Q: The starting design is an 81-residue minibinder against Lectin 1 from Celastraceae.

The target, possibly one domain of the protein: MASTIIATGPTYRVYCRAAPNYNMTVGKGVAFLAPIDETNELQYWYKDDTYSYIKDEAGLPAFSLVNKATGLTLKHSNHHPVPVKLVTYNPNVVDESVLWSQADDRGDGYSAIRSLTNPASHLEAAPLNDWSYNGAIIMGGVWIDAYNQQWKIEPHTG

The binder: QNFDEEFGNLIAEFYVELYEKYPDLFFDLVDEIDEADSKGESFSKIDFKKLEKKHGVDIKKMYKKFLKKYEKKLKKHLKKQ

Predicted structure:
């Protein structure tokens, strides 16, 4: 277990506007989109607000997305566009590279999720070469207001 | 549509192709990017020759493929403008 401190909180599906029938998941060290599978705990995420007192430049609170099944979290880069890295989450140490903020609603409850320390980098689902979102890799990308950069963090039991 | 967006999309395609064809190289590159971030170094400091030698893959050739796509889109744009 990557962390026992947050093992019992509410869980969320994370999905983008371009592919609402696909959940963010983890497999073979990669964050990617897969078809909804409510039995697969790799598609379950904690929204960790331990460091919400840290704010981005717009005053929005920081959070980490922590995979329930693996304890891995999304780490952003100062470079973009690049894939996000999966790392073990340590809630006892402040690591700004795994902190994100969620921007204003872009419509219908979707919004950008931005790197806390590199606000030009936005969470993005990069579709496969055939423009399929099944297996789309999670990246930090340049904001273009596209539906694959507009996200929901929605309760599973909501 | 601006051409910074087209460049970003083509770079995303490069990483997708790298993952699909050479996943071990993909992960090593992600680790090199993370290491560069920790040192405050630019992307250009990444030792691509080391990665190419280790994995037997011509990364430069793969990257040029996507640069050629970008050049074609730019030429079409300029002809219409």
């Amino acid at each position: 277990m990557a962390s026992t401190i947050i093992a019992t909180g509410p869980t969320y599906r994370v999905y983008c506007r371009a592919a609402p029938n696909y959940n963010m998941t983890v497999g073979k060290g990669v964050a990617f989109l897969a078809p909804i599978d409510e039995t697969n705990e790799l598609q379950y995420w904690y929204k960790d607000d331990t460091y919400s007192y840290i704010k981005d430049e717009a005053g929005l609170p920081a959070f980490s997305l922590v995979n329930k099944a693996t304890g891995l979290t999304l780490k952003h880069s100062n470079h973009h566009p690049v894939p996000v890295k999966l790392v073990t989450y340590n809630p006892n140490v402040v690591d700004e590279s795994v902190l994100w903020s969620q921007a204003d609603d872009r419509g219908d409850g979707y919004s950008a999720i931005r790197s806390l320390t590199n606000p030009a980098s936005h969470l993005e689902a990069a579709p496969l070469n055939d423009w399929s979102y099944n297996g789309a890799i999670i990246m930090g990308g340049v904001w273009i207001d596209a539906y694959n950069q507009q996200w929901k963090i929605e309760p599973h039991t909501g | 549509q601006n051409f910074d967006e087209e460049f970003g999309n083509l770079i995303a395609e490069f990483y997708v192709e790298l993952y699909e064809k050479y996943p071990d190289l993909f992960f090593d590159l992600v680790d090199e990017i993370d290491e560069a971030d920790s040192k405050g170094e630019s992307f250009s400091k990444i030792d691509f020759k080391k990665l190419e030698k280790k994995h037997g893959v011509d990364i430069k050739k793969m990257y040029k493929k996507f640069l050629k796509k970008y050049e074609k889109k730019l030429k079409k744009h300029l002809k219409k403008q």

How does it sit?

A: The binder's first helix lays Tyr15, Val16 and Tyr19 across a hydrophobic patch that includes target Val82, Pro83, Leu128, Ile137 and Met139. Its second helix presents acidic side chains to target Lys75, Lys85 and the loop from Ser77 to His79. All structures and binding outcomes here are computer predictions, not measurements.

Q: The start is our first reference. Binder Phe27 rests on target Gly29 and Val30. Does F27H improve or worsen binding?

A: Neither; the prediction looks neutral, so the reference stays. His27 keeps target Gly29, leaves Val30 and hydrogen-bonds to the Lys28 backbone, perhaps an even trade of packing for a polar contact.

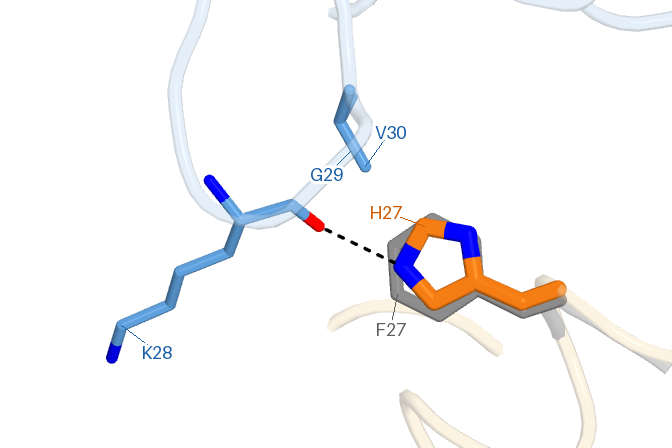
F27H beside target Lys28, Gly29 and Val30, with the old side chain gray, the new one orange and target residues blue. Throughout, dashed lines are the polar contacts of just the one model drawn; the text follows the consensus of the predictions, so the two can differ.

Q: Binder Asp34 forms salt bridges with target Lys75 and Lys85, and the backbone of binder Glu41 hydrogen-bonds to target His79. What is your call on D34G+E41R: keep, cut or indifferent?

A: Cut; predicted binding worsens sharply, and the binder cannot be placed reliably. Glycine removes the acid facing both lysines and may loosen the second helix, though this round cannot separate the two swaps.

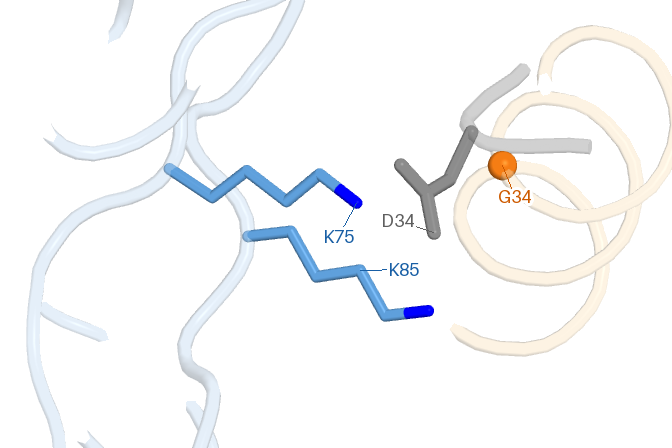
D34G near target Lys75 and Lys85, with the variant laid onto the earlier design's pose.

Q: Binder Phe26 touches target Pro83 and Ile137, while Tyr70, in the binder's fourth helix, has no lasting contact. Can F26L+Y70F out-bind the reference?

A: Yes, it is predicted to, and it becomes the reference. Leu26 keeps only target Pro83, Phe70 makes no consistent contact, and binder Phe27 now reaches target Lys28. The smaller leucine may let the second helix settle, but either swap could be responsible.

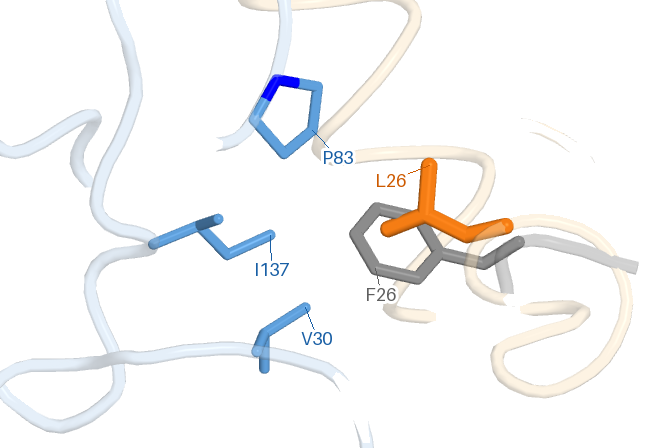
F26L with target Val30, Pro83 and Ile137.

Q: Binder Ala12, in the first helix, lies against target Met139. Is A12P expected to enhance or reduce affinity?

A: It is expected to enhance it, and is carried forward. Pro12 touches both target Pro81 and Met139. Binder Glu17 and Glu20 gain contacts with target Asn129, while binder Glu5 and Ile11 lose their packing. Proline is often tolerated near the beginning of a helix, and its ring plausibly fills this hydrophobic spot better.

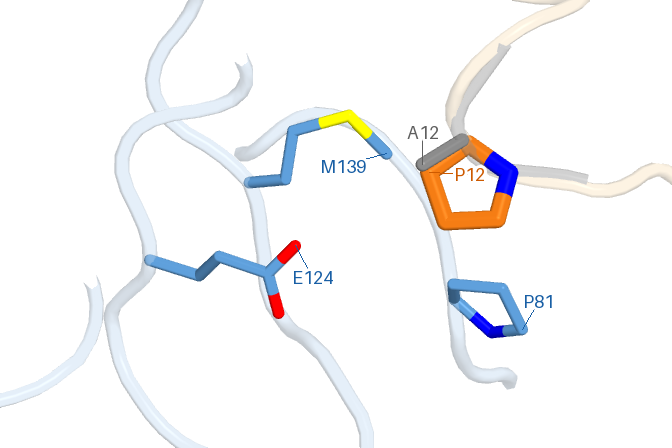
A12P with target Pro81, Glu124 and Met139.

Q: Binder Pro12 now sits on target Pro81 and Met139, and binder Phe43, in a loop, meets target His79. Does binding rise after P12Y+F43Q?

A: No, it falls steeply in the prediction, leaving no trustworthy pose. Tyrosine may be too bulky for the proline's place, or glutamine may remove needed hydrophobic support.

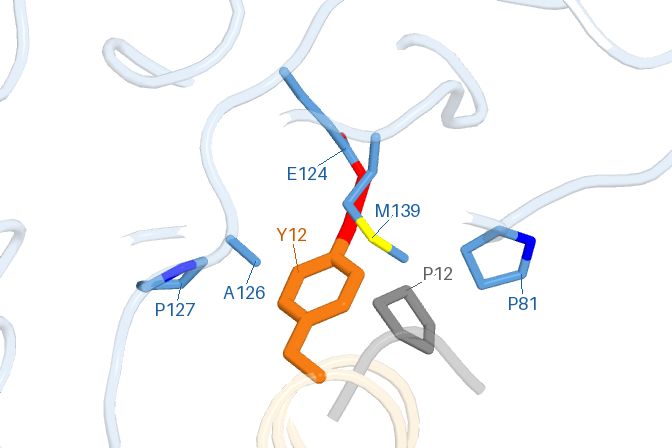
P12Y with target Pro81, Glu124, Ala126, Pro127 and Met139.

Q: Binder Tyr19 leans on target Val30 and Ile137. Is Y19K predicted to improve on the reference?

A: No, it is a large step backward. Lys19 still reaches both and adds target Phe32, but binder Tyr15 loses target Val82, and hydrogen bonds to target Asn129 disappear. A flexible, charged chain is probably a poor substitute for a ring on this hydrophobic surface.

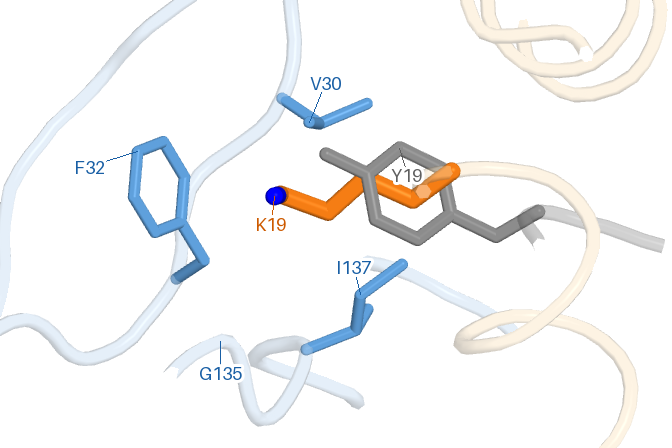
Y19K with target Val30, Phe32, Gly135 and Ile137.

Q: Binder Asp34 pairs with target Lys75 and Lys85. Does D34T alone improve or worsen binding?

A: It worsens predicted binding greatly. Thr34 touches both lysines but forms neither salt bridge, and the bridge from binder Asp24 to target Lys28 also goes. This suggests that the position needs its negative charge.

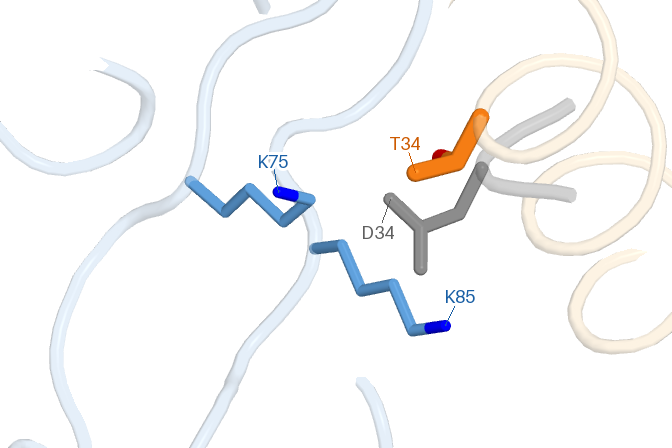
D34T with target Lys75 and Lys85.

Q: Binder Glu13 only grazes target Asn129, while binder Asp37 hydrogen-bonds to target Ser77, His79 and the Asn78 backbone. Keep, cut or indifferent on E13Q+D37A?

A: Indifferent; modelled binding is flat, and the reference stands. Ala37 loses those bonds and simply touches target Asn78, while Gln13 settles against target Pro127, Leu128 and Asn129. A gain on one helix may offset a loss on the other.

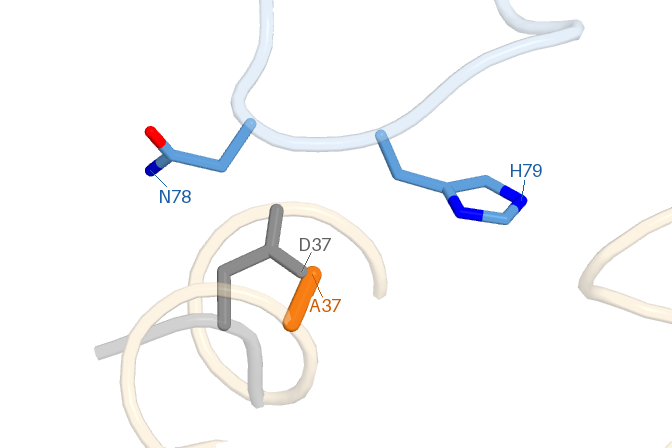
D37A near target Asn78 and His79, with the old binder laid onto the new pose.

Q: Can D37T, replacing the same hydrogen-bonding aspartate, out-bind the reference?

A: No, the prediction is a tie. Thr37 rests on target Asn78 without the old bonds. Elsewhere, binder Asn9 bonds to target His79 and binder Tyr15 to the backbone of target Pro81, which may compensate.

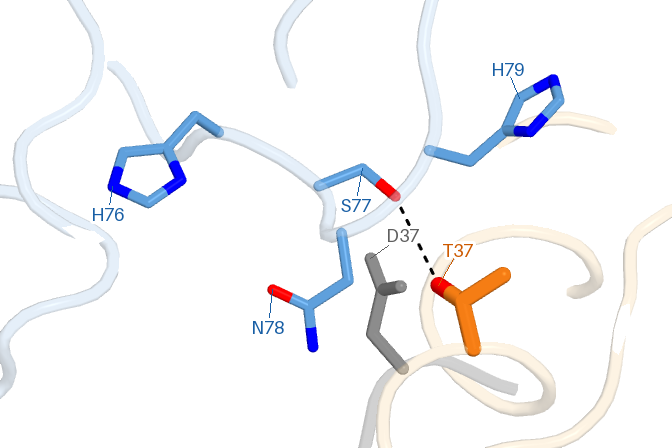
D37T with target His76, Ser77, Asn78 and His79.

Q: Binder Asn9, in a loop, just brushes target His80. Should N9L enhance or reduce affinity?

A: It is expected to do neither. Leu9 makes the same glancing contact, so a hydrophobic side chain probably finds little to bury there.

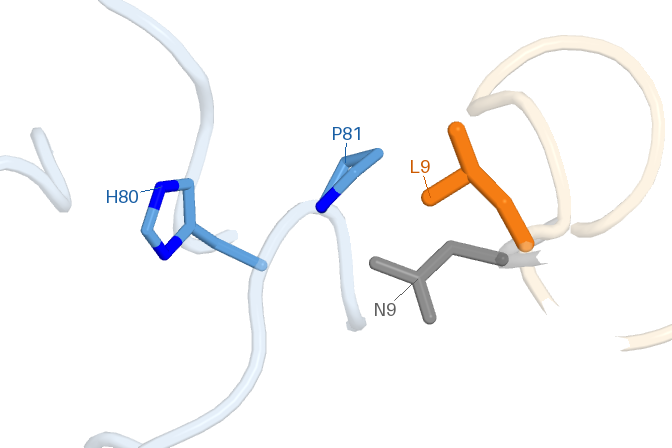
N9L with target His80 and Pro81.

Q: Return to binder Asp37 and its bonds to the target's Ser77 to His79 loop. Does binding rise after D37A alone?

A: No, computed binding falls. Ala37 touches target Asn78 and His79, but its methyl group cannot hydrogen-bond, and bonds to target Asn129 are lost too. The earlier tie therefore suggests that E13Q makes up for the alanine.

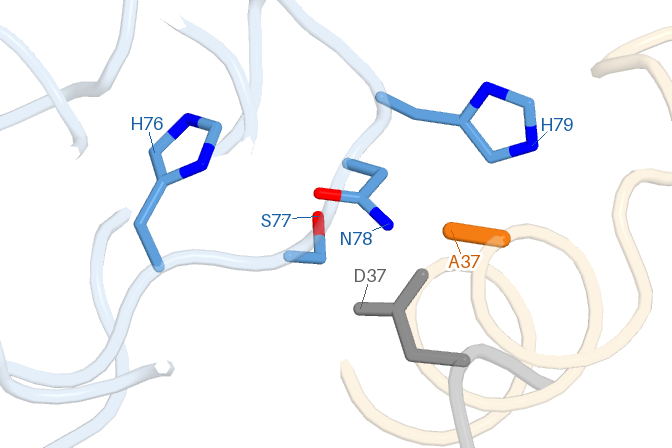
D37A with target His76, Ser77, Asn78 and His79.

Q: In the reference, binder Phe27 lies along target Lys28, Gly29 and Val30. Is F27E predicted to be an improvement?

A: Yes, and it becomes the reference. Glu27 keeps target Lys28 and Gly29. Binder Tyr19 gains a hydrogen bond to the target Lys28 backbone and binder Glu13 reaches target Pro127, though bonds to target Asn129 go. An acid plausibly suits the nearby lysine, even without a salt bridge of its own.

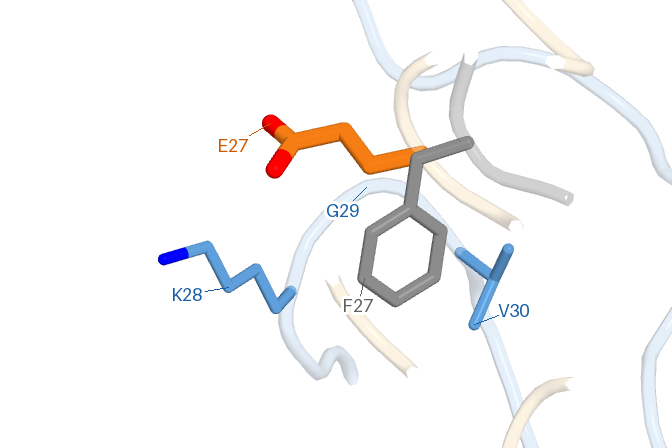
F27E with target Lys28, Gly29 and Val30.

Q: Binder Ile33 nestles against target His79 and Val82. Does I33P improve or worsen binding?

A: It worsens it severely in the prediction, with no dependable placement. Unlike position 12, this site lies well inside a helix, where proline likely disrupts the backbone right beside binder Asp34.

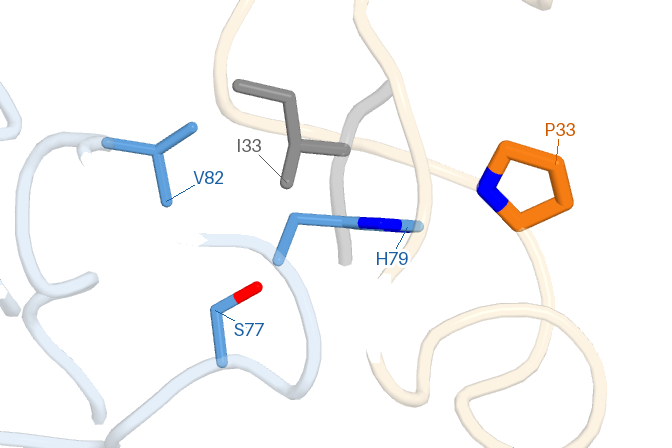
I33P near target Ser77, His79 and Val82, with the variant laid onto the earlier design's pose.

Q: Binder Asp37 still bonds to target Ser77, Asn78 and His79. What is your call on D37Y?

A: Cut; predicted binding worsens. Tyr37 touches target Ser77 but hydrogen-bonds only to His79, a residue that binder Ile33 and Glu41 lose contacts with. The large ring may crowd a loop better suited to small polar groups.

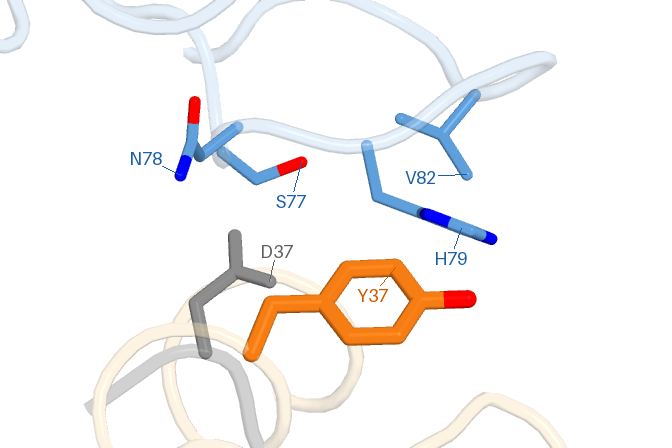
D37Y with target Ser77, Asn78, His79 and Val82.

Q: Binder Glu27 touches target Lys28 and Gly29, and Lys73, in the binder's fourth helix, touches target Asn129 and Trp131. Can E27A+K73Y out-bind the reference?

A: No, it is predicted to fall far short. Tyr73 hydrogen-bonds to target Trp131 and the Asp130 backbone, but Ala27 has no stable contact and binder His77 leaves target Trp131. Losing the acid may outweigh the new bonds, although neither swap is tested alone.

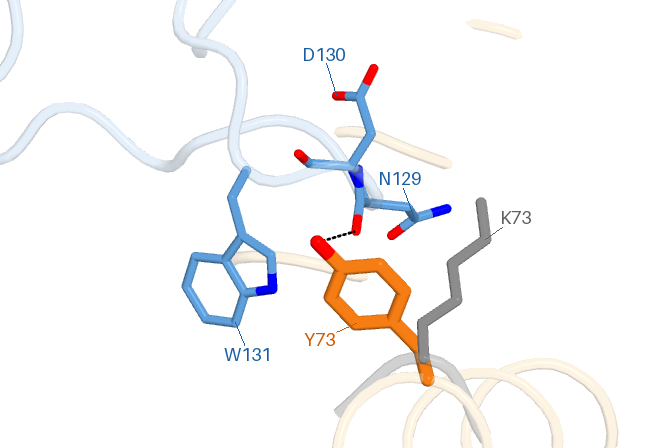
K73Y with target Asn129, Asp130 and Trp131.

Q: Binder Pro12 covers target Pro81 and Met139, and the binder's own Val30 meets target Pro83 and Lys85. Is P12A+V30I expected to enhance or reduce affinity?

A: It is expected to reduce it heavily. Ala12 shifts to target Ala126, Ile30 keeps the valine's partners, and binder Tyr19 loses target Ile137. Undoing the favorable proline probably contributes, while the effect of the larger isoleucine is unresolved.

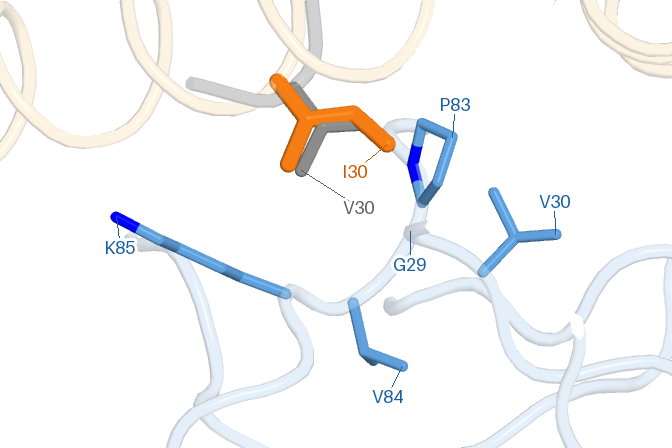
Binder V30I with target Gly29, Val30, Pro83, Val84 and Lys85.

Q: Binder Tyr15 sits among target Val82, Pro83 and Met139. Does binding rise after Y15W?

A: No, modelled binding drops sharply. Tryptophan may be too large for this site, but there is no reliable pose to show why it fares so poorly.

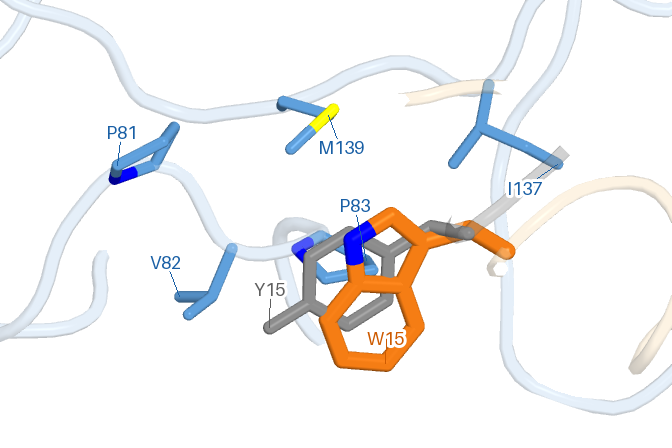
Y15W with target Pro81, Val82, Pro83, Ile137 and Met139.

Q: Which design ranks best overall?

A: The one carrying A12P+F26L+F27E+Y70F, which is predicted to bind far better than the start, with a confidently modelled interface.

Its sequence: QNFDEEFGNLIPEFYVELYEKYPDLLEDLVDEIDEADSKGESFSKIDFKKLEKKHGVDIKKMYKKFLKKFEKKLKKHLKKQ

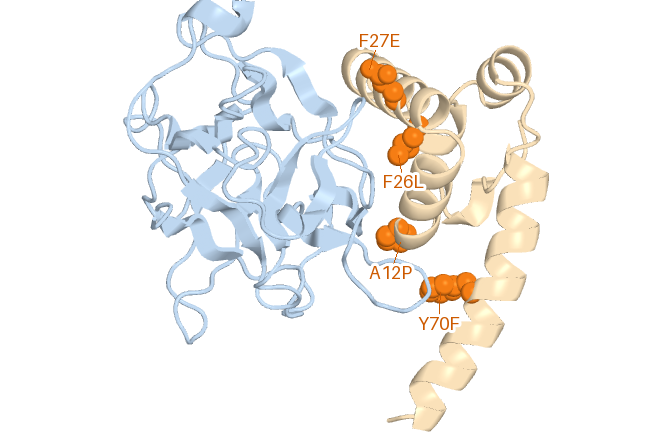
The final complex, with the target pale blue, the binder pale orange and side chains that differ from the start as orange spheres.

Q: What does this target want from a binder?

A: On the first helix, the predictions favor well-fitted rings over the hydrophobic patch: Pro12 on target Pro81 and Met139, Tyr15 on target Val82, Pro83 and Met139, and Tyr19 on target Val30 and Ile137.

On the second helix, they favor acids: Asp34 between target Lys75 and Lys85, and Glu27 beside target Lys28. Position 37 suits a small polar residue, aspartate or threonine, while binder Val30 and Ile33 supply hydrophobic packing. Binder Leu26 and Phe70, which end up against target Val30 and Trp131 respectively, are supported only as a pair.

The predictions argue against tryptophan at binder position 15, lysine at 19, proline at 33, losing the charge at 34, and a lone swap to alanine or tyrosine at 37.